User: The target is a DUF3892 domain-containing protein from Algoriphagus.

Target sequence: MERFRIFFVKKTTKGPSEGDITHVGGINELGEKWSISIDEAIEGINAGIWEFYLLENFEEIPVNICTLNASETFLTAKGQGYLHNLLEDLPECDLAFQL

Starting antibody Fv, numbered sequentially along each chain: VH: EVQLVESGGGLVQPGGSLRLSCAASGFKFSVYDMNWVRQAPGKGLEWVGQIRPKMAGSTTHYAESVKGRFTISRDDSKNSLYLQMNSLKTEDTAVYYCARDLTKSTKESYWGQGTTVTVSS VL: DIVMTQTPLSLSVTPGQPASISCKSSQSLVDSDGNNKLNWVLQKPGQSPQRLIYEASNRSSGVPDRFSGSGSGTDFTLKISRVEAEDVGVYYCMQTLGLVTFGQGTKLEIK

Structure prediction before any mutation:
């Protein structure tokens, strides 16, 4: 199981799905940015080869697969005491290095 | 259905070059490590090398027997894995397989059916 | 490179009898998480290889429960509790701790 930290997201910019997370991304050991679709992340998790997390106050928050309904599957990260998906709080790709 | 199909094998003289391809379908190719494994006639399996996904920097690793002569690459937009073989030797004569996730601890095992390379004068 | 040594190199088994194959590595195959990076691979006649066992003892999808793997560190064993005609082929151990290496293979035949 390889573990990857998510640093940033990409979101839909137009249409009825505006604001939906379409990609998650991070920085590899070579310092290079990577970005994958939600479907690619879900496949890696379901295959048992990948695990994703984000950091909140120096705590690793695991990223899980959530099925909203029969046809909607997405990624969630919910920390202790949080009601919403912490992935929504990550900077978008172009802003990842301004933290 | 997961499929891996190798192509590009053939007869080549020592010192020559050859490029093998592995066409992938039925899965998100960009997610996986990809490997080349070969088998000389009447011999056992020998790992040739691997290429990591873009998330891991697309880094490559090679068996010592091929290092400096063989180059592995991938094109995720075409769902394709490649093996560029240069300075071929008679010892490189083998069936070449591509394999998904060879080094990962997974329940799944996917290999192509192989392509034959013959290096002979 | 990590050297993998299999014994025996050939096995002739009456159907219904057990079979056992040994694999020894030149160094420990335990990774930083405590997992043994040892796999068993079968190549049936005229077919591509297929993985039977990962992490020393876990069966891959579709592998019958008559196949079992055991061992840790440097010493590993594949057992077939009751050999069937479909089990003929060459069995390889394969380590994935370092640059991948295979054992020499063990040819299983029905007598």
């Amino acid at each position: 199981m390889e573990r990857f930290r998510i640093f940033f997201v990409k979101k839909t910019t137009k249409g009825p799905s505006e604001g939906d997370i379409t990609h998650v991304g991070g920085i590899n050991e070579l310092g290079e940015k990577w970005s994958i679709s939600i479907d690619e992340a879900i496949e890696g998790i379901n295959a048992g080869i990948w695990e994703f997390y984000l950091l909140e106050n120096f705590e690793e928050i695991p990223v899980n697969i959530c099925t909203l309904n029969a046809s909607e599957t997405f990624l969630t990260a919910k920390g202790q005491g949080y009601l919403h998906n912490l992935l929504e709080d990550l900077p978008e790709c172009d802003l990842a290095f301004q933290l | 259905e997961v499929q891996l199909v190798e192509s590009g094998g053939g007869l080549v003289q020592p010192g020559g070059s050859l490029r093998l391809s592995c066409a992938a379908s039925g899965f998100k190719f960009s997610v996986y490590d990809m490997n080349w494994v070969r088998q000389a006639p009447g011999k056992g399996l020998e790992w040739v090398g691997q290429i990591r996904p873009k998330m891991a920097g697309s880094t490559t690793h090679y068996a010592e027997s091929v290092k400096g002569r063989f180059t592995i690459s991938r094109d995720d937009s075409k769902n394709s894995l490649y093996l560029q073989m240069n300075s071929l030797k008679t010892e490189d004569t083998a069936v070449y397989y591509c394999a998904r996730d060879l080094t990962k601890s997974t329940k799944e095992s996917y290999w192509g059916q192989g392509t034959t390379v013959t290096v002979s004068s | 490179d990590i050297v993998m040594t299999q014994t025996p190199l050939s096995l002739s088994v009456t159907p219904g009898q057990p079979a056992s194959i040994s694999c020894k590595s030149s160094q420990s195959l335990v990774d930083s998480d405590g997992n043994n990076k040892l796999n068993w691979v079968l190549q049936k006649p005229g077919q591509s290889p297929q993985r039977l066992i990962y992490e020393a003892s876990n069966r891959s999808s579709g592998v019958p429960d008559r196949f079992s793997g055991s061992g840790s560190g440097t010493d590993f064993t594949l057992k077939i509790s009751r050999v069937e005609a479909e089990d003929v082929g060459v069995y390889y151990c394969m380590q994935t701790l370092g640059l991948v290496t295979f054992g020499q293979g063990t040819k299983l035949e029905i007598k």

Expert: Every structure and every effect on binding here is a computed prediction, not a measurement.

User: What happens with VH p.Lys28Arg and p.Gly57Tyr together?

Expert: This design is predicted to bind far more weakly than the start, which remains the incumbent. VH Lys28 lies against target Glu40 and Glu43, with a backbone hydrogen bond to the latter, while VH Gly57 grazes target Asn28, Leu30 and Glu32. The variant has no reliable placement on the target, and neither swap can be blamed alone.

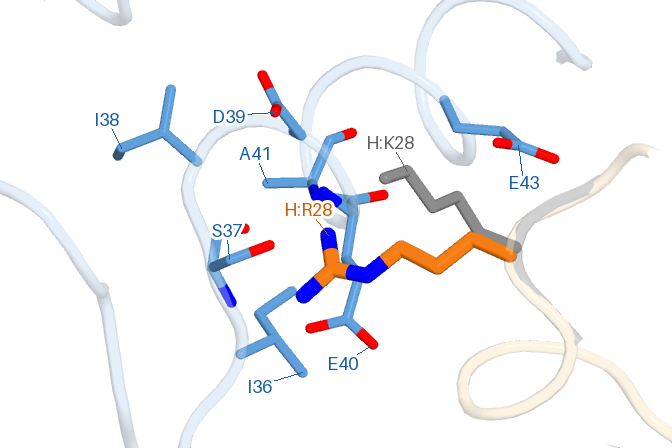
VH p.Lys28Arg is overlaid on the incumbent's pose, with the old side chain gray, the new one orange and target residues, including Glu40 and Glu43, blue. Only one of the repeated predictions is pictured each time, with dashes for its possible hydrogen bonds; only those that persist from model to model count as bonds in the text.

User: What about VH p.Val31Arg?

Expert: Much weaker binding is predicted. VH Val31 nestles against target Glu40 and Trp50. Arginine might seem a good partner for the glutamate, but it yields no dependable pose, suggesting that fit matters more than charge here.

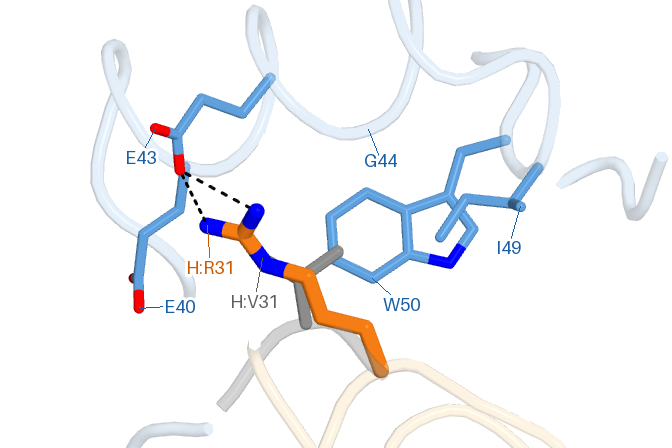
VH p.Val31Arg is shown near target Glu40, Glu43 and Trp50.

User: And VH p.Gly57Lys?

Expert: It is predicted to bind far more weakly. Glycine only skims target Asn28, Leu30 and Glu32, so there is little contact to lose. Where the lysine would sit is uncertain, but a long side chain may crowd this edge or disturb CDR-H2.

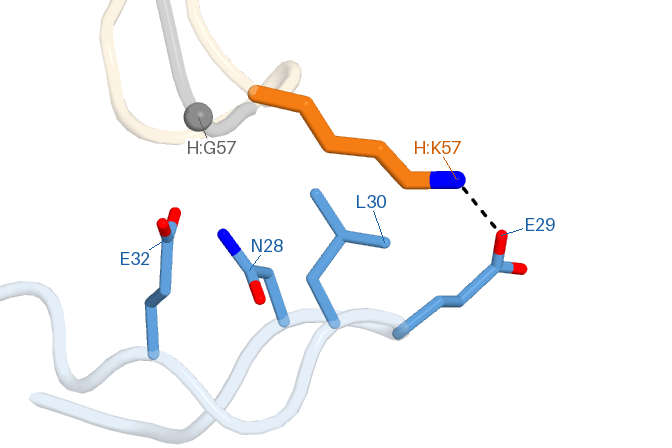
VH p.Gly57Lys appears beside target Asn28, Leu30 and Glu32.

User: How does VH p.Met55Ile fare with p.Gly57Tyr?

Expert: The pair is predicted to bind more weakly. VH Met55 rests in a hydrophobic patch formed by target Phe4, Trp34, Ile36, Trp50 and Phe52. Isoleucine branches near the backbone and may fit it poorly, or tyrosine may be too bulky; the complex is too uncertain to tell.

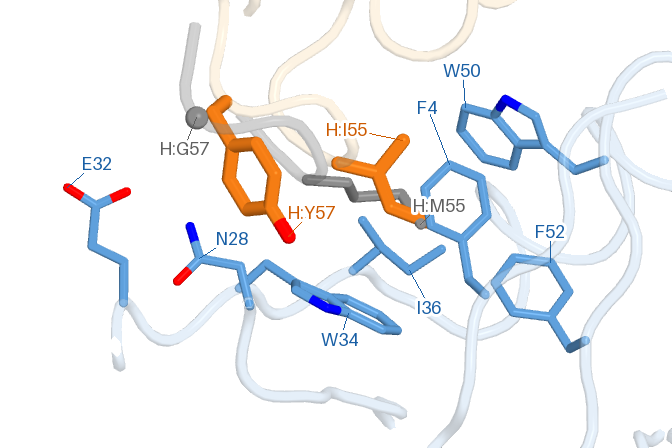
VH p.Met55Ile and p.Gly57Tyr are shown with target Phe4, Asn28, Trp34 and Trp50.

User: What does VH p.Lys28Thr do?

Expert: Predicted binding becomes far weaker, with no trustworthy pose. Threonine lacks both the reach and the positive charge of lysine, which probably suit target Glu40 and Glu43 on their acidic helix.

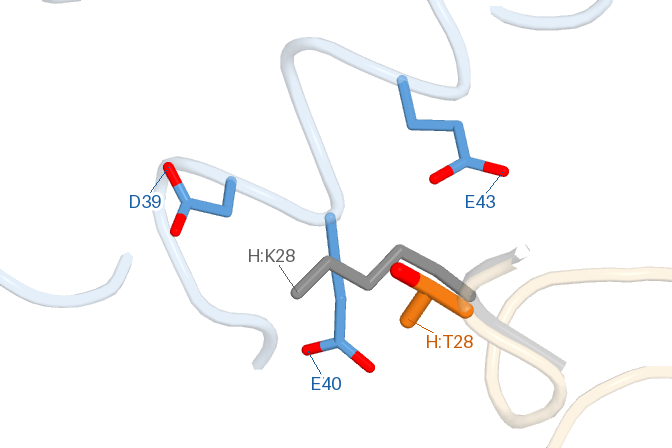
VH p.Lys28Thr is overlaid on the incumbent's pose near target Asp39, Glu40 and Glu43.

User: How about VH p.Ala56Glu?

Expert: This design is predicted to bind more tightly and becomes the incumbent. Alanine merely brushes target Asn28, whereas glutamate hydrogen-bonds to target Trp50 and lies against target Glu2. VH Val31 also gains contact with target Glu43, and VH Pro53 with target Trp50. These gains apparently outweigh the like charge beside Glu2 and the loss of its salt bridge to VH Lys104.

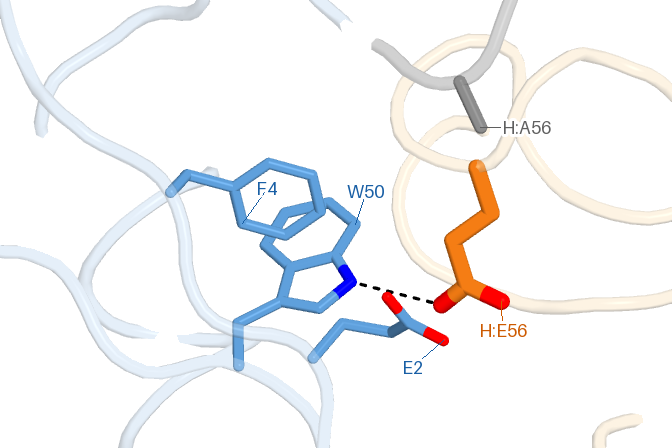
VH p.Ala56Glu is shown with target Glu2, Phe4 and Trp50.

User: On that background, what about VH p.Tyr32Pro?

Expert: It is predicted to bind more weakly. The tyrosine hydrogen-bonds to target Glu43 and leans on both it and Ala47. The variant cannot be placed reliably, but proline has no hydroxyl for that bond and may also distort CDR-H1.

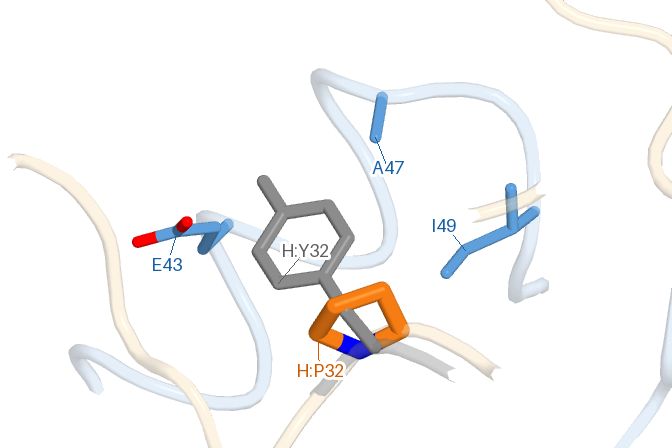
VH p.Tyr32Pro appears near target Glu43, Ala47 and Ile49.

User: And VH p.Ser30Thr with p.Met55Leu?

Expert: Tighter binding is predicted, so both swaps join the incumbent. VH Thr30 keeps serine's hydrogen bond to target Glu40 and adds packing against it. VH Leu55 retains the aromatic contacts of methionine, though not target Ile36 in this model, and VH Lys54 gains a backbone hydrogen bond to target Asn28. Threonine's extra methyl or leucine's lower flexibility could help, but their shares cannot be separated.

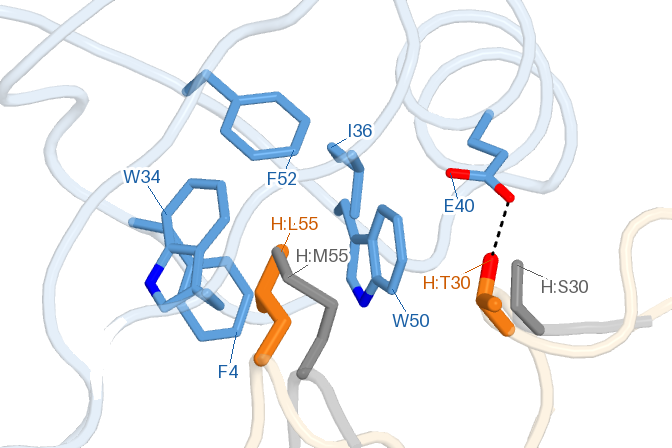
VH p.Ser30Thr and p.Met55Leu are shown with target Phe4, Trp34, Glu40, Trp50 and Phe52.

User: What comes of VH p.Thr106Asp?

Expert: The design is predicted to bind more tightly, and the swap is carried forward. This CDR-H3 threonine lightly touches target Ala47 and Ile49, while aspartate makes no lasting contact. The contacts do not explain the gain.

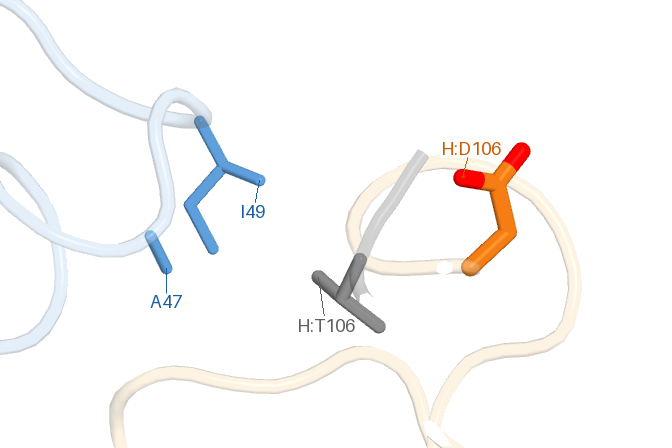
VH p.Thr106Asp is drawn with target Ala47 and Ile49.

User: What about VH p.Glu56Ile?

Expert: This one is predicted to bind far more weakly. Isoleucine sits against target Glu2 and Phe4 but cannot make glutamate's hydrogen bond to target Trp50, and VH Val31 loses contact with target Glu43. VH Lys104 regains its salt bridge to target Glu2, so the lost contacts seem to matter more than the improved charge pairing.

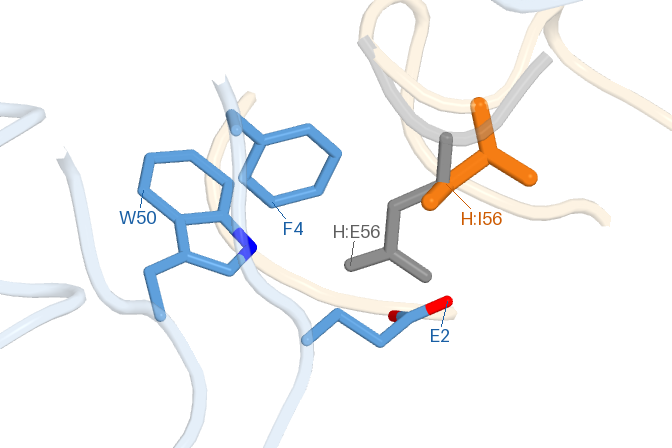
VH p.Glu56Ile appears beside target Glu2, Phe4 and Trp50.

User: How does VH p.Val31Trp do?

Expert: Binding is predicted to be much weaker, and no convincing pose emerges. In the incumbent, valine is tucked among target Glu40, Glu43, Ile49 and Trp50. As with arginine, the likely problem is too large a side chain for the space.

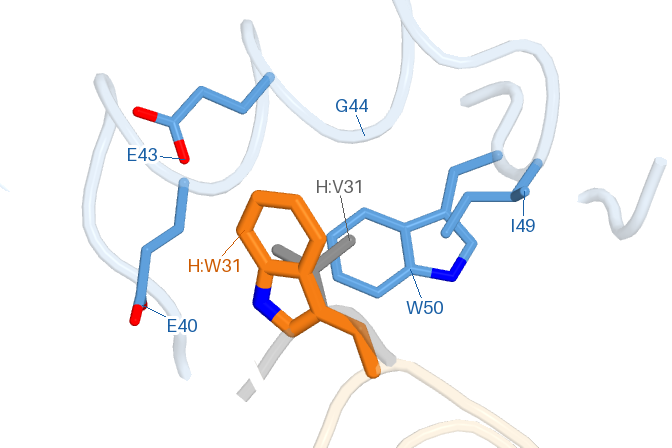
VH p.Val31Trp is shown among target Glu40, Glu43, Ile49 and Trp50.

User: And VH p.Leu55Val with p.Gly57Glu?

Expert: Together they are predicted to bind far more weakly, with no settled placement. Valine may be too short to reach the aromatic patch as leucine does. Glutamate adds bulk where glycine skims target Asn28 and Leu30, and negative charge near target Glu32. Either swap could be responsible.

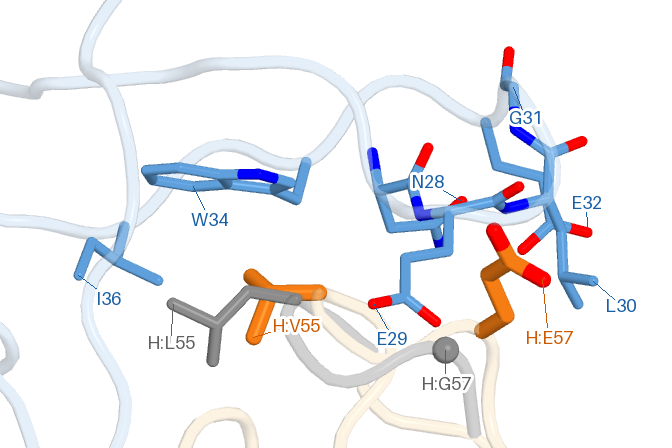
VH p.Leu55Val and p.Gly57Glu are overlaid on the incumbent's pose near target Asn28, Leu30, Glu32 and Trp34.

User: What does VL p.Lys37Arg do?

Expert: Weaker binding is predicted. Neither side chain at this CDR-L1 position holds a steady contact with the target, so the contacts offer no explanation.

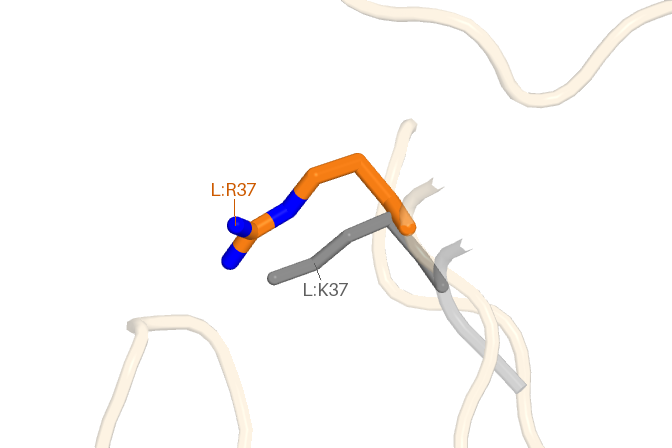
VL p.Lys37Arg is shown with no target residue close enough to draw.

User: How about VH p.Leu55His with p.Ser105Ile?

Expert: The design is predicted to bind much more weakly. Histidine is more polar than leucine and may suit the aromatic patch poorly, while isoleucine enlarges a serine that just reaches target Ala47 and Ile49. The new contacts are uncertain, and neither swap is isolated.

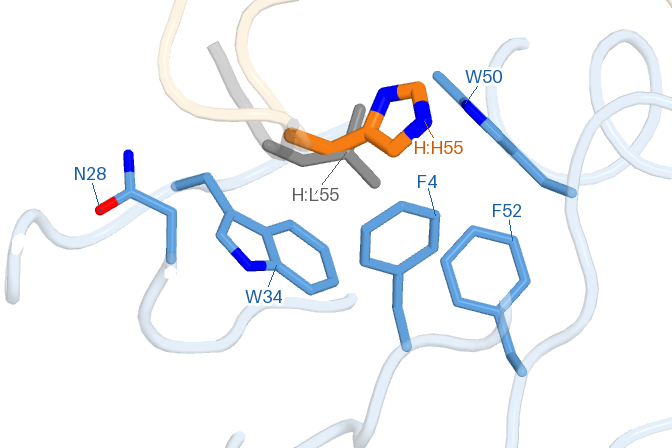
VH p.Leu55His is overlaid on the incumbent's pose beside target Phe4, Trp34, Trp50 and Phe52.

User: What about VH p.Pro53Thr?

Expert: It is predicted to bind far more tightly and becomes the incumbent. Proline rests on target Trp50, which threonine hardly touches. Elsewhere, VH Lys54 now lies against target Trp34 and hydrogen-bonds to the backbone of target Ser35, and VH Tyr32 gains contact with target Ile49. The salt bridge from VH Arg52 to target Glu2 is lost, as is the hydrogen bond from VH Glu56 to target Trp50. Removing the rigid proline may let CDR-H2 settle better against the target's strand.

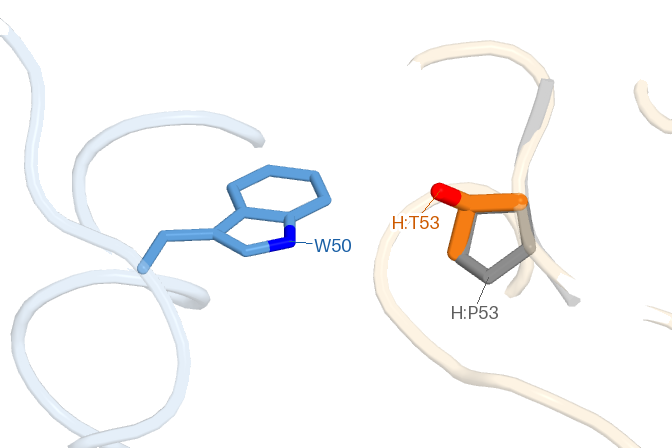
VH p.Pro53Thr is shown beside target Trp50.

User: And VH p.Lys104Arg?

Expert: Predicted binding is about the same, so the incumbent keeps lysine. Both side chains contact target Glu2 and Ile49. Arginine adds a salt bridge to Glu2, and VH Thr53 gains packing against target Trp50, without evident benefit. The cost of stripping water from the charges may offset the bridge.

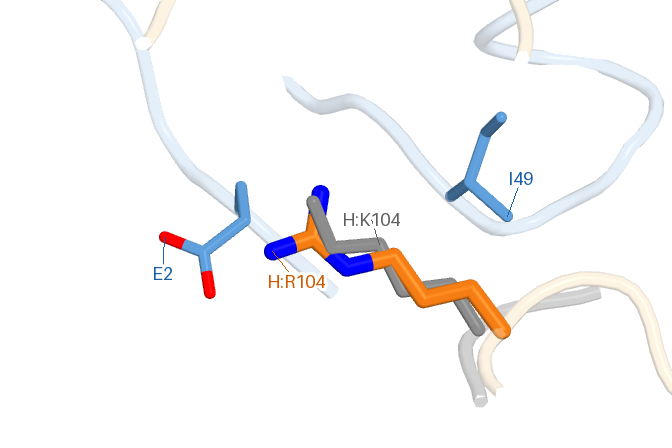
VH p.Lys104Arg appears with target Glu2 and Ile49.

User: What happens with VH p.Tyr32Arg and p.Leu55Phe?

Expert: This pair is predicted to bind far more weakly, and its pose is unreliable. Arginine may not replace the tyrosine ring against target Glu43 and Ile49. Phenylalanine may overfill the patch where leucine now meets target Ile36 as well as the aromatics. The loss cannot be assigned to either alone.

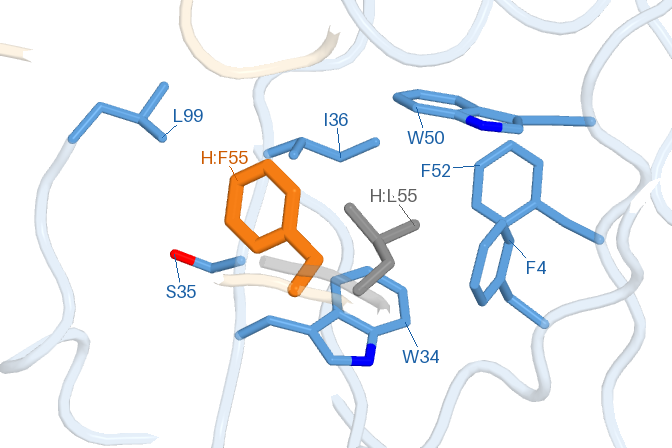
VH p.Leu55Phe is shown among target Phe4, Trp34, Ile36, Trp50 and Phe52.

User: How does VH p.Gly57Ser fare?

Expert: It is predicted to bind about as tightly as the incumbent, so glycine stays. Serine turns glancing contacts into packing against target Asn28 and Leu30 and a hydrogen bond to Asn28, but VH Leu55 loses target Ile36. The changes may cancel.

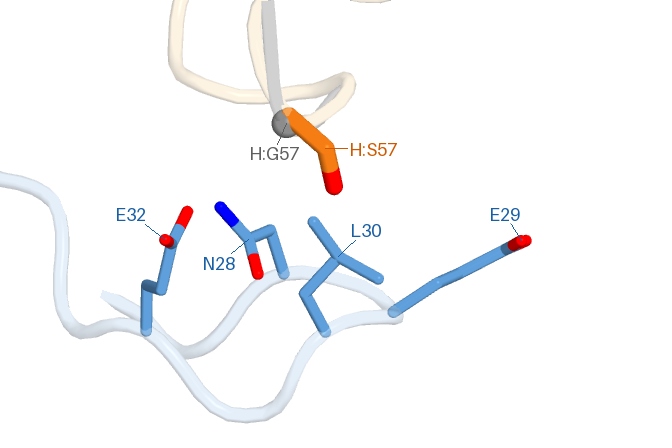
VH p.Gly57Ser appears near target Asn28, Leu30 and Glu32.

User: Which design is best overall?

Expert: The one carrying VH p.Ser30Thr, p.Pro53Thr, p.Met55Leu, p.Ala56Glu and p.Thr106Asp, with VL unchanged. It is predicted to bind far more tightly than the start, through a confidently modelled interface.

Its sequence: VH: EVQLVESGGGLVQPGGSLRLSCAASGFKFTVYDMNWVRQAPGKGLEWVGQIRTKLEGSTTHYAESVKGRFTISRDDSKNSLYLQMNSLKTEDTAVYYCARDLTKSDKESYWGQGTTVTVSS VL: DIVMTQTPLSLSVTPGQPASISCKSSQSLVDSDGNNKLNWVLQKPGQSPQRLIYEASNRSSGVPDRFSGSGSGTDFTLKISRVEAEDVGVYYCMQTLGLVTFGQGTKLEIK

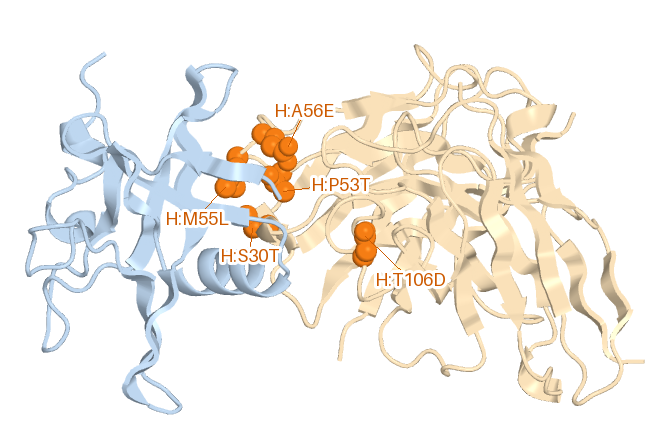
The whole complex is shown with the target pale blue, the binder pale orange and side chains that differ from the start as orange spheres.

User: What does this target want from a binder?

Expert: The predictions favor CDR-H1 against the acidic helix bearing target Glu40 and Glu43, with a long, positive lysine at VH 28, a small hydroxyl side chain at VH 30, a compact valine at VH 31 and a hydrogen-bonding tyrosine at VH 32.

In CDR-H2 they favor a medium-sized aliphatic side chain such as VH Leu55 in the target's aromatic patch, VH Lys54 along target Trp34 and Ser35, and threonine over proline at VH 53. Glutamate is preferred to alanine or isoleucine at VH 56, although its hydrogen bond is absent from the best design. In CDR-H3, lysine or arginine serves at VH 104, and aspartate is favored at VH 106 for no clear reason.

They argue against bulk at VH 31, threonine at VH 28, proline at VH 32, arginine at VL 37 and long side chains at VH 57, where glycine or serine fits. Beta-branched or aromatic residues at VH 55 also look unfavorable, though they appear only in paired swaps. A salt bridge to target Glu2 is not enough on its own to tighten predicted binding.